Q: What surface does this nanobody cover on its target, a HEAT repeat-containing protein from Pseudomonadota?

The target sequence is: MSHYSKEELDRLLKSTDKNIVIDALMYLCFNIDDPEWIQDKCIEAIESGKDEDVRGLGITCIGHVARMYSQINRKKVMPVLEHQLSNESLSGRAQDALDDIESFVK

The starting nanobody is: EVQLVESGGGLVQAGGSLRLSCAASGSTSSIIESRWYRQAPGKQRELVASIDFRGRTAYVDSVKGRFTISRDNAENTLYLQMNSLKPEDTAVYYCWDLRLGSPIEDYWGQGTQVTVSS

Structure prediction before any mutation:
Amino acid sequence: MSHYSKEELDRLLKSTDKNIVIDALMYLCFNIDDPEWIQDKCIEAIESGKDEDVRGLGITCIGHVARMYSQINRKKVMPVLEHQLSNESLSGRAQDALDDIESFVK
Amino acid sequence: EVQLVESGGGLVQAGGSLRLSCAASGSTSSIIESRWYRQAPGKQRELVASIDFRGRTAYVDSVKGRFTISRDNAENTLYLQMNSLKPEDTAVYYCWDLRLGSPIEDYWGQGTQVTVSS
Repeated sequence: MSHYSKEELDRLLKSTDKNIVIDALMYLCFNIDDPEWIQDKCIEAIESGKDEDVRGLGITCIGHVARMYSQINRKKVMPVLEHQLSNESLSGRAQDALDDIESFVK
Repeated sequence: EVQLVESGGGLVQAGGSLRLSCAASGSTSSIIESRWYRQAPGKQRELVASIDFRGRTAYVDSVKGRFTISRDNAENTLYLQMNSLKPEDTAVYYCWDLRLGSPIEDYWGQGTQVTVSS
């Protein structure tokens, strides 16, 4: 079982290997108990990611934060998700995350 | 290709219980997250419950305390135990999986009707 620090995850997220980035996102989303930090990394993945799986997973992870923590930094998150509604490949994931925020976050 | 098949729906009196099952076939890819959605006539589809690969769950407020999501990894089956059913729970219930693969894809079941009569 891998155990990654935030510093190690920051390095892994910068990899050019999409599988390394996907593994890092999976780890941070489901193992790091810091919702603000998770959101920052997910936004970075959505905006800077080259691969649609990386970007889609970033979106899904934001929805996960909304469900598990019932808190979201709307100022940072909403513009990013709303922008993806115009992206044909990601619009479904983006709408799902927006729905999670509506349902779970005041 | 992954196929998800729901079962266990039907007609039940208010206050009753049902257990929905969602059997998956056609893939060995790891599950990131599983969900139950529902759609009542004339309404948008809504999330009911979710369970991630670590077993952490979330429920919408309207079902909290009444519904329980669970997963049996050995049988590759997702469950929704629905207790204290109300007429407003009447809907088609859909299971959903997000699976880790290349590409990362979600899969939907065909839906199963749940009807709760007063």

A: It covers a helical face where hydrophobic target residues, including Met26, Phe30 and Phe104, mix with polar ones such as His64 and Arg67. Numbering is sequential along each chain and follows no antibody scheme. All structures here are computed, and every outcome is a prediction from scoring a modeled interface, with nothing measured.

Q: With the starting nanobody as the reference, the best design so far, what does E105S do?

A: It ranks about level, so the reference stays. In the binder's CDR3 loop, Glu105 only grazes target Arg93, and serine does likewise. The negative charge seems to contribute little.

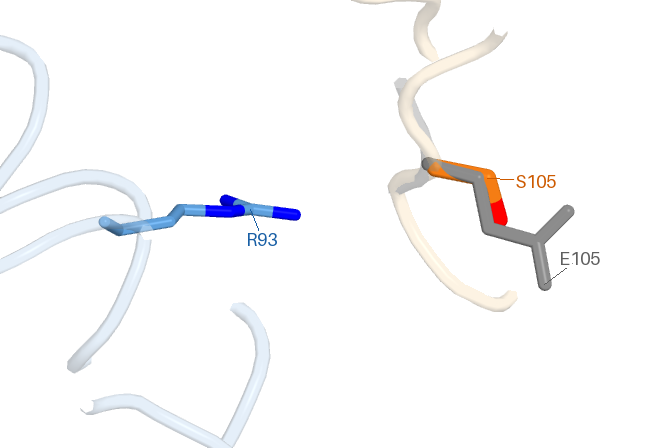
E105S beside target Arg93, with the old side chain gray, the new one orange and the target blue. Each close-up shows one of several predicted models, with close polar atoms joined by dashes; a bond that most other predictions lack is treated as absent in the text.

Q: And E105Y, at the same position?

A: That ranks far lower. The glancing contact with target Arg93 gives way to a complex that cannot be modeled reliably. Since serine is tolerated, the ring's bulk may be the difficulty.

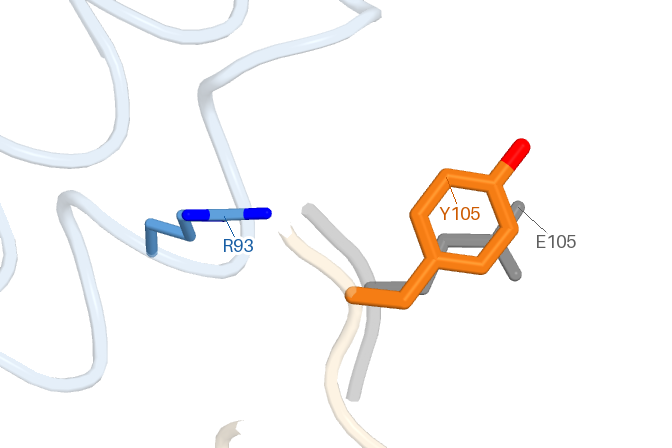
E105Y with target Arg93.

Q: What about L98V, also in CDR3?

A: The calculation strongly disfavors it. Binder Leu98 rests against target Thr60, while the valine variant has no dependable placement. A shorter side chain, branched nearer the backbone, may fail to fill the same space.

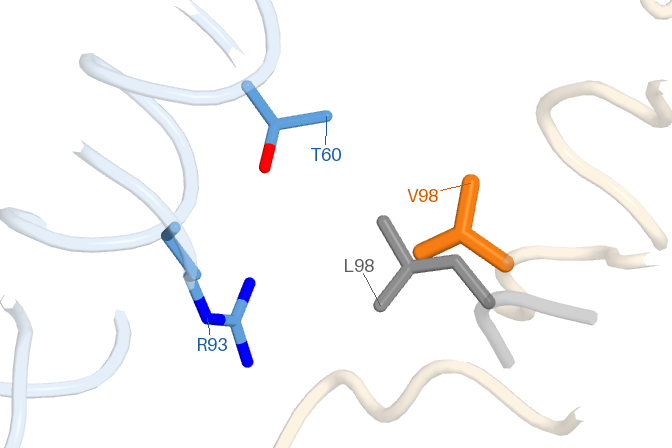
L98V with target Thr60 and Arg93.

Q: How does D52M fare in CDR2?

A: It is far inferior by the score. Binder Asp52 lies against target Phe30 and His64, and with methionine the binding arrangement becomes uncertain. A longer, uncharged side chain apparently suits this spot poorly, despite the aromatic neighbors.

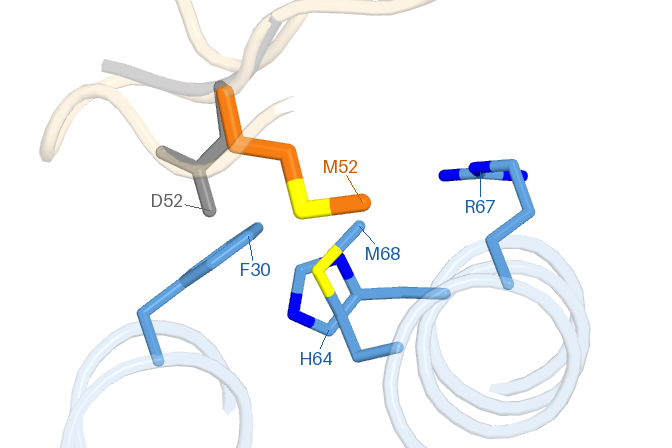
D52M laid onto the earlier design's pose, with target Phe30, His64, Arg67 and Met68.

Q: What happens with E33D in CDR1?

A: It ranks higher and becomes the reference. Aspartate keeps the salt bridge to target Arg67 with a side chain one carbon shorter. Binder Asp52 now hydrogen-bonds to target His64 instead of simply leaning on it, binder Arg56 gives up its bond to that histidine, and binder Leu100 meets target Met26. The shorter bridge may let the surrounding loops settle more favorably.

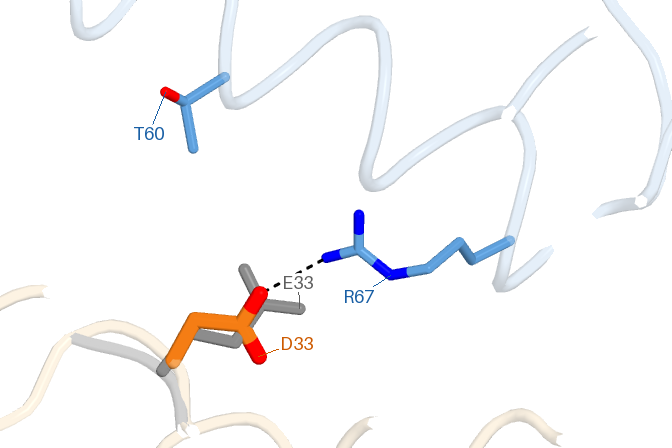
E33D with target Thr60 and Arg67.

Q: What does F53L+R56V do in CDR2?

A: The score hardly moves, and neither change is kept. Leucine retains contact with target Phe30 but loses Met26. Valine still touches target Met68 but lacks the hydrogen bond that arginine makes to the Phe30 backbone in the reference.

Elsewhere, binder Asp52 loses its bond to target His64, and binder Val60 and Leu100 leave target Phe104 and Met26, respectively. Binder Arg35 gains a salt bridge to target Asp100, while binder Asp106 nears the like-charged target Asp96.

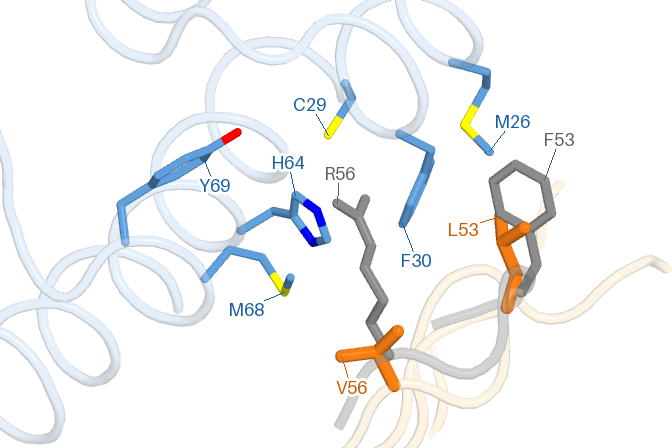
F53L+R56V with target Met26, Phe30, His64 and Met68.

Q: And R56V alone?

A: It ranks far below the reference. Contact with target Met68 again survives, the bonds to the Phe30 backbone and His64 disappear, and binder Leu100 leaves target Met26. The same charge pairings appear too. Comparing the trials suggests that leucine at binder position 53 offsets a substantial cost from valine at 56.

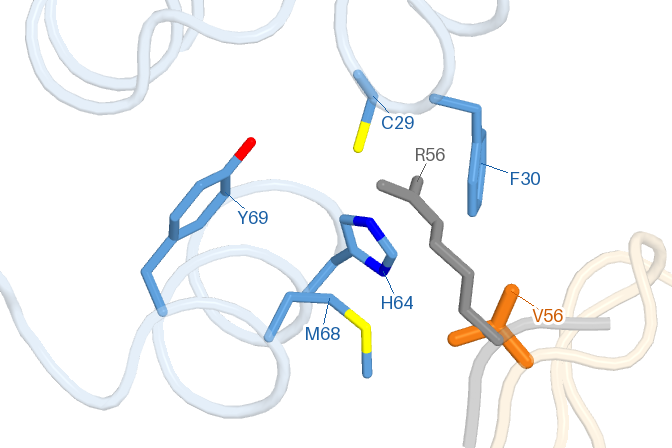
R56V with target Phe30, His64, Met68 and Tyr69.

Q: How does D52S compare?

A: It is heavily disfavored. Binder Asp52 touches target Phe30 and hydrogen-bonds to His64, whereas serine yields no trustworthy model of the complex. With both a small polar and a long hydrophobic replacement faring badly, the position seems to need aspartate's particular reach and charge.

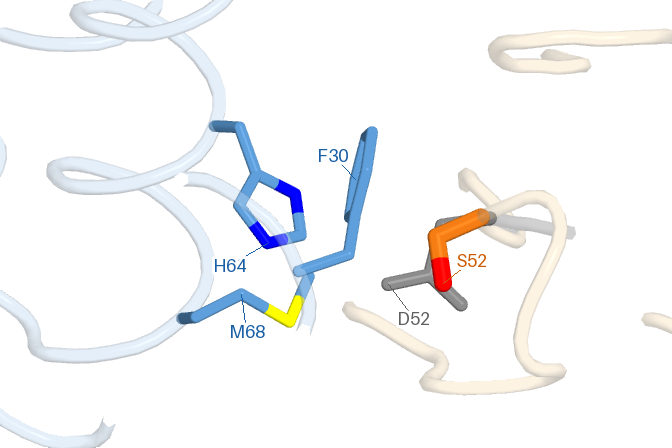
D52S with target Phe30, His64 and Met68.

Q: What about F53I?

A: The calculation favors it, and it joins E33D in the reference. The binder's phenylalanine touches target Met26 and Phe30, while isoleucine touches only Phe30. A compact aliphatic group may fit better beside that ring, though the contacts alone do not explain the gain.

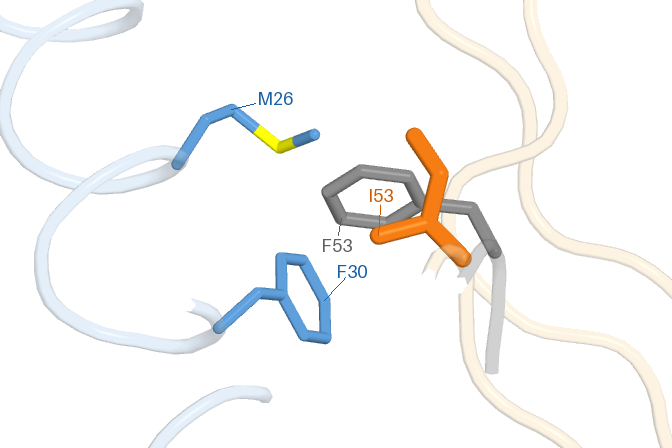
F53I with target Met26 and Phe30.

Q: Back in CDR3, what does I104L do?

A: It ranks lower. The backbone hydrogen bonds to target Asp53 and Arg93 persist, as does packing against Asp53, but the side chain trades target Ile22 for Leu57. Binder Arg56 also switches its hydrogen bond from the target's Phe30 backbone to Tyr69. Isoleucine and leucine are the same size, so branching probably matters here.

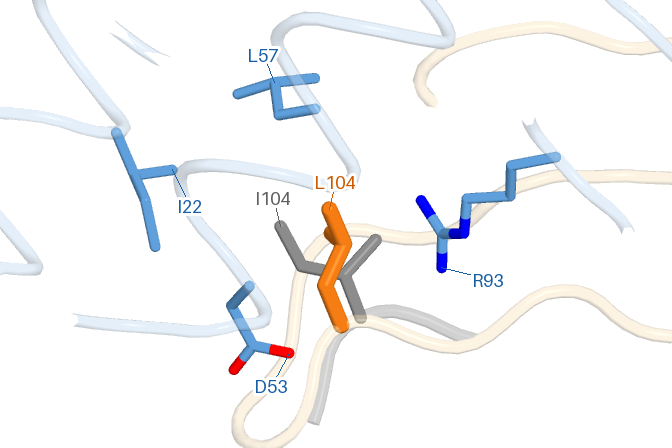
I104L with target Ile22, Asp53, Leu57 and Arg93.

Q: And P103E, next door?

A: This one is inferior by the score. Both proline and glutamate merely brush target Asp53. Binder Arg56 gains a bond to target Tyr69 and binder Leu100 reaches target Ile22, but binder Val60 loses target Phe104. Possible costs are a looser loop without proline and an acid placed near another acid.

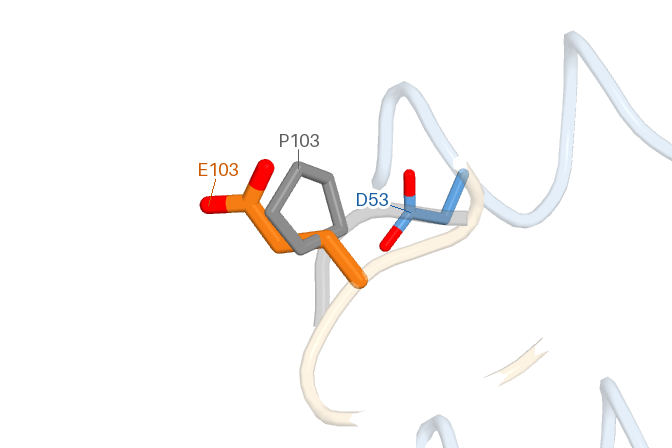
P103E with target Asp53.

Q: How does R54M do in CDR2?

A: It falls far down the ranking. Methionine still lies against target Phe30 but loses arginine's hydrogen bond to that residue's backbone. Binder Ser50 and Val60 lose packing with target Arg67 and Phe104, respectively, although binder Arg35 pairs with target Asp100. A flexible hydrophobic chain seems a poor substitute here.

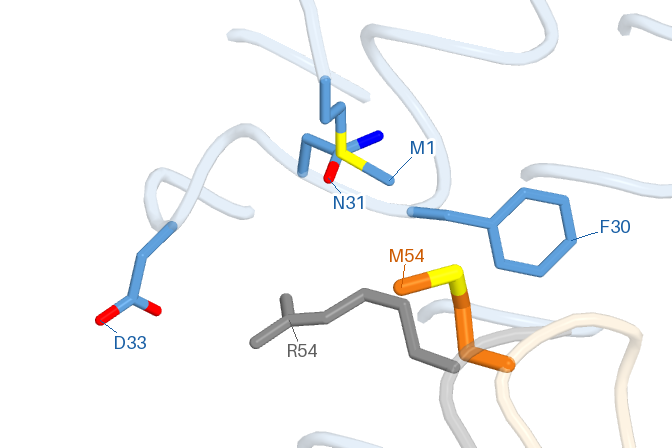
R54M with target Phe30, Asn31 and Asp33.

Q: What about I32F+L100I, in CDR1 and CDR3?

A: The pair is superior by the score, and both changes enter the reference. Binder Ile32 touches target Met26 and Phe30; phenylalanine keeps those and extends to Cys29, Leu57, Thr60, Cys61 and His64. Binder position 100 stays against target Met26. Binder Ser50 loses packing with target Arg67, and binder Arg56 loses its bond to the target's Phe30 backbone. The ring appears to fill a largely hydrophobic pocket between helices, but neither change is tried alone, so the credit belongs to the pair.

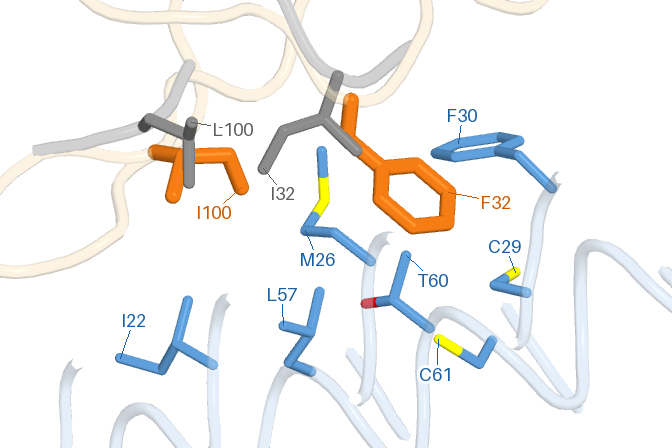
I32F+L100I with target Ile22, Met26, Cys29, Phe30, Leu57, Thr60 and Cys61.

Q: What comes of D33Q+L98Q?

A: The calculation disfavors it by a wide margin. At binder position 33, the salt bridge to target Arg67 becomes a hydrogen bond. At 98, glutamine only skims target Thr60 and Arg93, where leucine sits against Thr60. Binder Ser50 loses its bond to target Arg67, and binder Ile104 loses target Ile22 and its backbone bond to Asp53. The bridge from binder Arg35 to target Asp100 reappears. Lost charge, lost hydrophobic packing or both could be responsible.

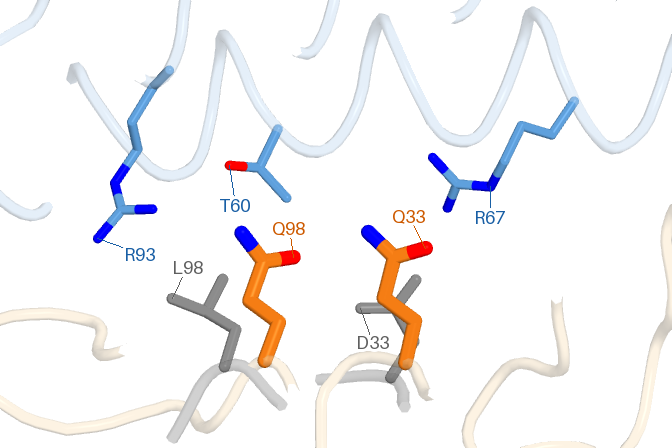
D33Q+L98Q with target Thr60, Arg67 and Arg93.

Q: And R35Y in CDR1?

A: It ranks much lower. Binder Arg35 sits near target Arg67, so removing a like charge might look helpful, yet the tyrosine variant cannot be placed with confidence. Arginine may support the binder's own structure, or the ring may not fit; the contacts leave this open.

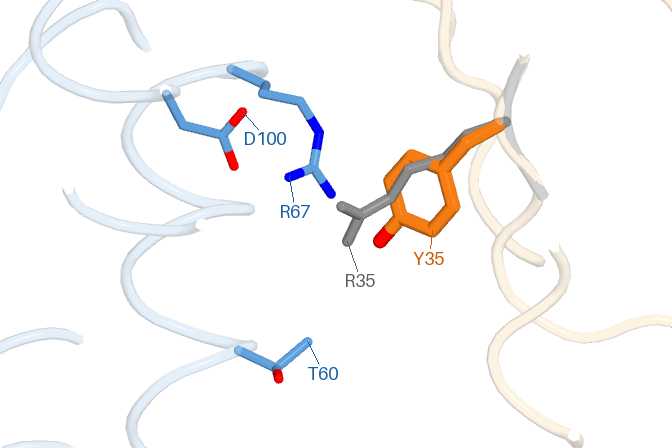
R35Y laid onto the earlier design's pose, with target Thr60, Arg67 and Asp100.

Q: What does R54Y give?

A: Roughly a tie, so the reference keeps arginine. Tyrosine preserves packing against target Phe30 without the backbone hydrogen bond, while binder Arg56 picks up a bond to that backbone and leaves target Met68. The bond from position 54 therefore seems dispensable in this design. A ring may pack better than methionine does, though the two trials start from different references.

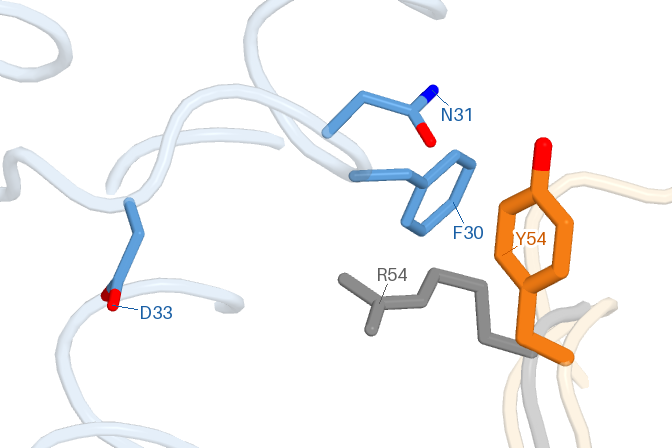
R54Y with target Phe30, Asn31 and Asp33.

Q: How about F32R?

A: By the score it is greatly inferior. Binder Phe32 nestles among target Met26, Phe30, Leu57 and their neighbors, whereas arginine finds no lasting contact. Binder Arg54 also loses packing with target Phe30, and binder Ile104 its backbone bond to target Asp53. New contacts from binder Ser50, Arg56 and Leu98 to target Arg67, Tyr69 and Met26, respectively, do not compensate. Burying a charge in this pocket is probably too costly.

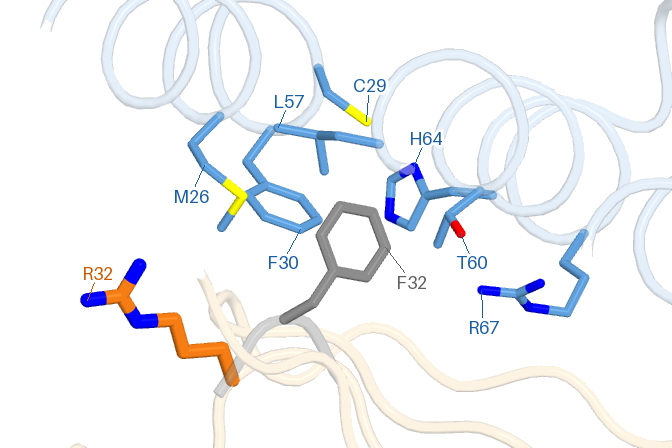
F32R with target Met26, Cys29, Phe30, Leu57, Thr60 and His64.

Q: And S102Q in CDR3?

A: The calculation has no clear preference, so serine stays. Binder Ser102 lightly touches target Lys18 and Asp53, while glutamine hydrogen-bonds to target Asn19. A bond at the rim may gain little over bonding to water.

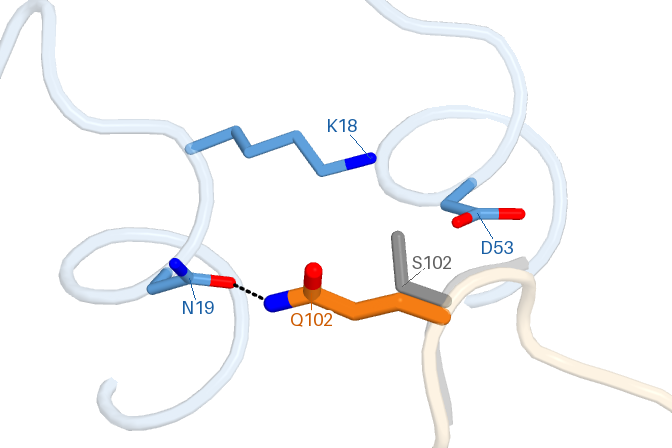
S102Q with target Lys18, Asn19 and Asp53.

Q: Which design is best overall?

A: The one carrying I32F+E33D+F53I+L100I. It ranks far above the start, and its interface is predicted with confidence.

Its sequence is: EVQLVESGGGLVQAGGSLRLSCAASGSTSSIFDSRWYRQAPGKQRELVASIDIRGRTAYVDSVKGRFTISRDNAENTLYLQMNSLKPEDTAVYYCWDLRIGSPIEDYWGQGTQVTVSS

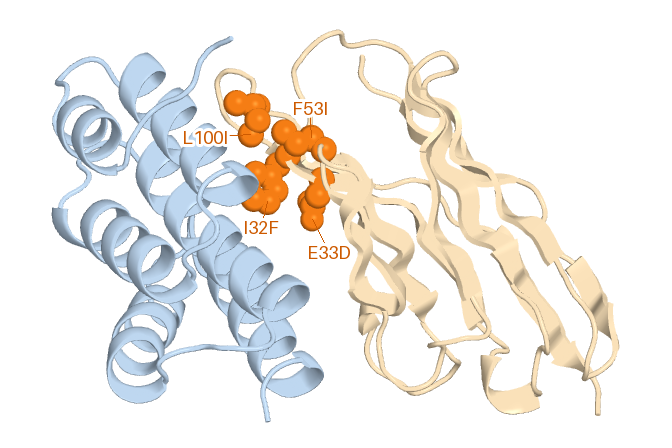
The whole final complex, with the target pale blue, the binder pale orange and side chains that differ from the start as orange spheres.

Q: What does this target want from a binder?

A: The predictions favor a hydrophobic center with closely matched shapes. Binder Phe32 occupies the pocket around target Met26, Phe30 and Leu57, accompanied by binder Ile100 on Met26. Isoleucine is preferred to phenylalanine at binder position 53, leucine to valine at 98, and isoleucine to leucine at 104, whose backbone bonds to target Asp53 and Arg93.

Around that center, they favor short acids on the binder: Asp33 for target Arg67 and Asp52 for target His64. They also favor keeping binder Arg35 and Arg56, with arginine or tyrosine at 54. Binder Ser50 bonds to target Arg67, and binder Leu47, Ala58 and Val60 cover target Phe104, though no trial varies them.

The predictions argue against a charge in the pocket, replacing binder Asp52, and putting glutamate at binder position 103 or tyrosine at 105. An extra hydrogen bond or salt bridge does not by itself improve predicted binding, so the central packing and its polar anchors are the things to preserve.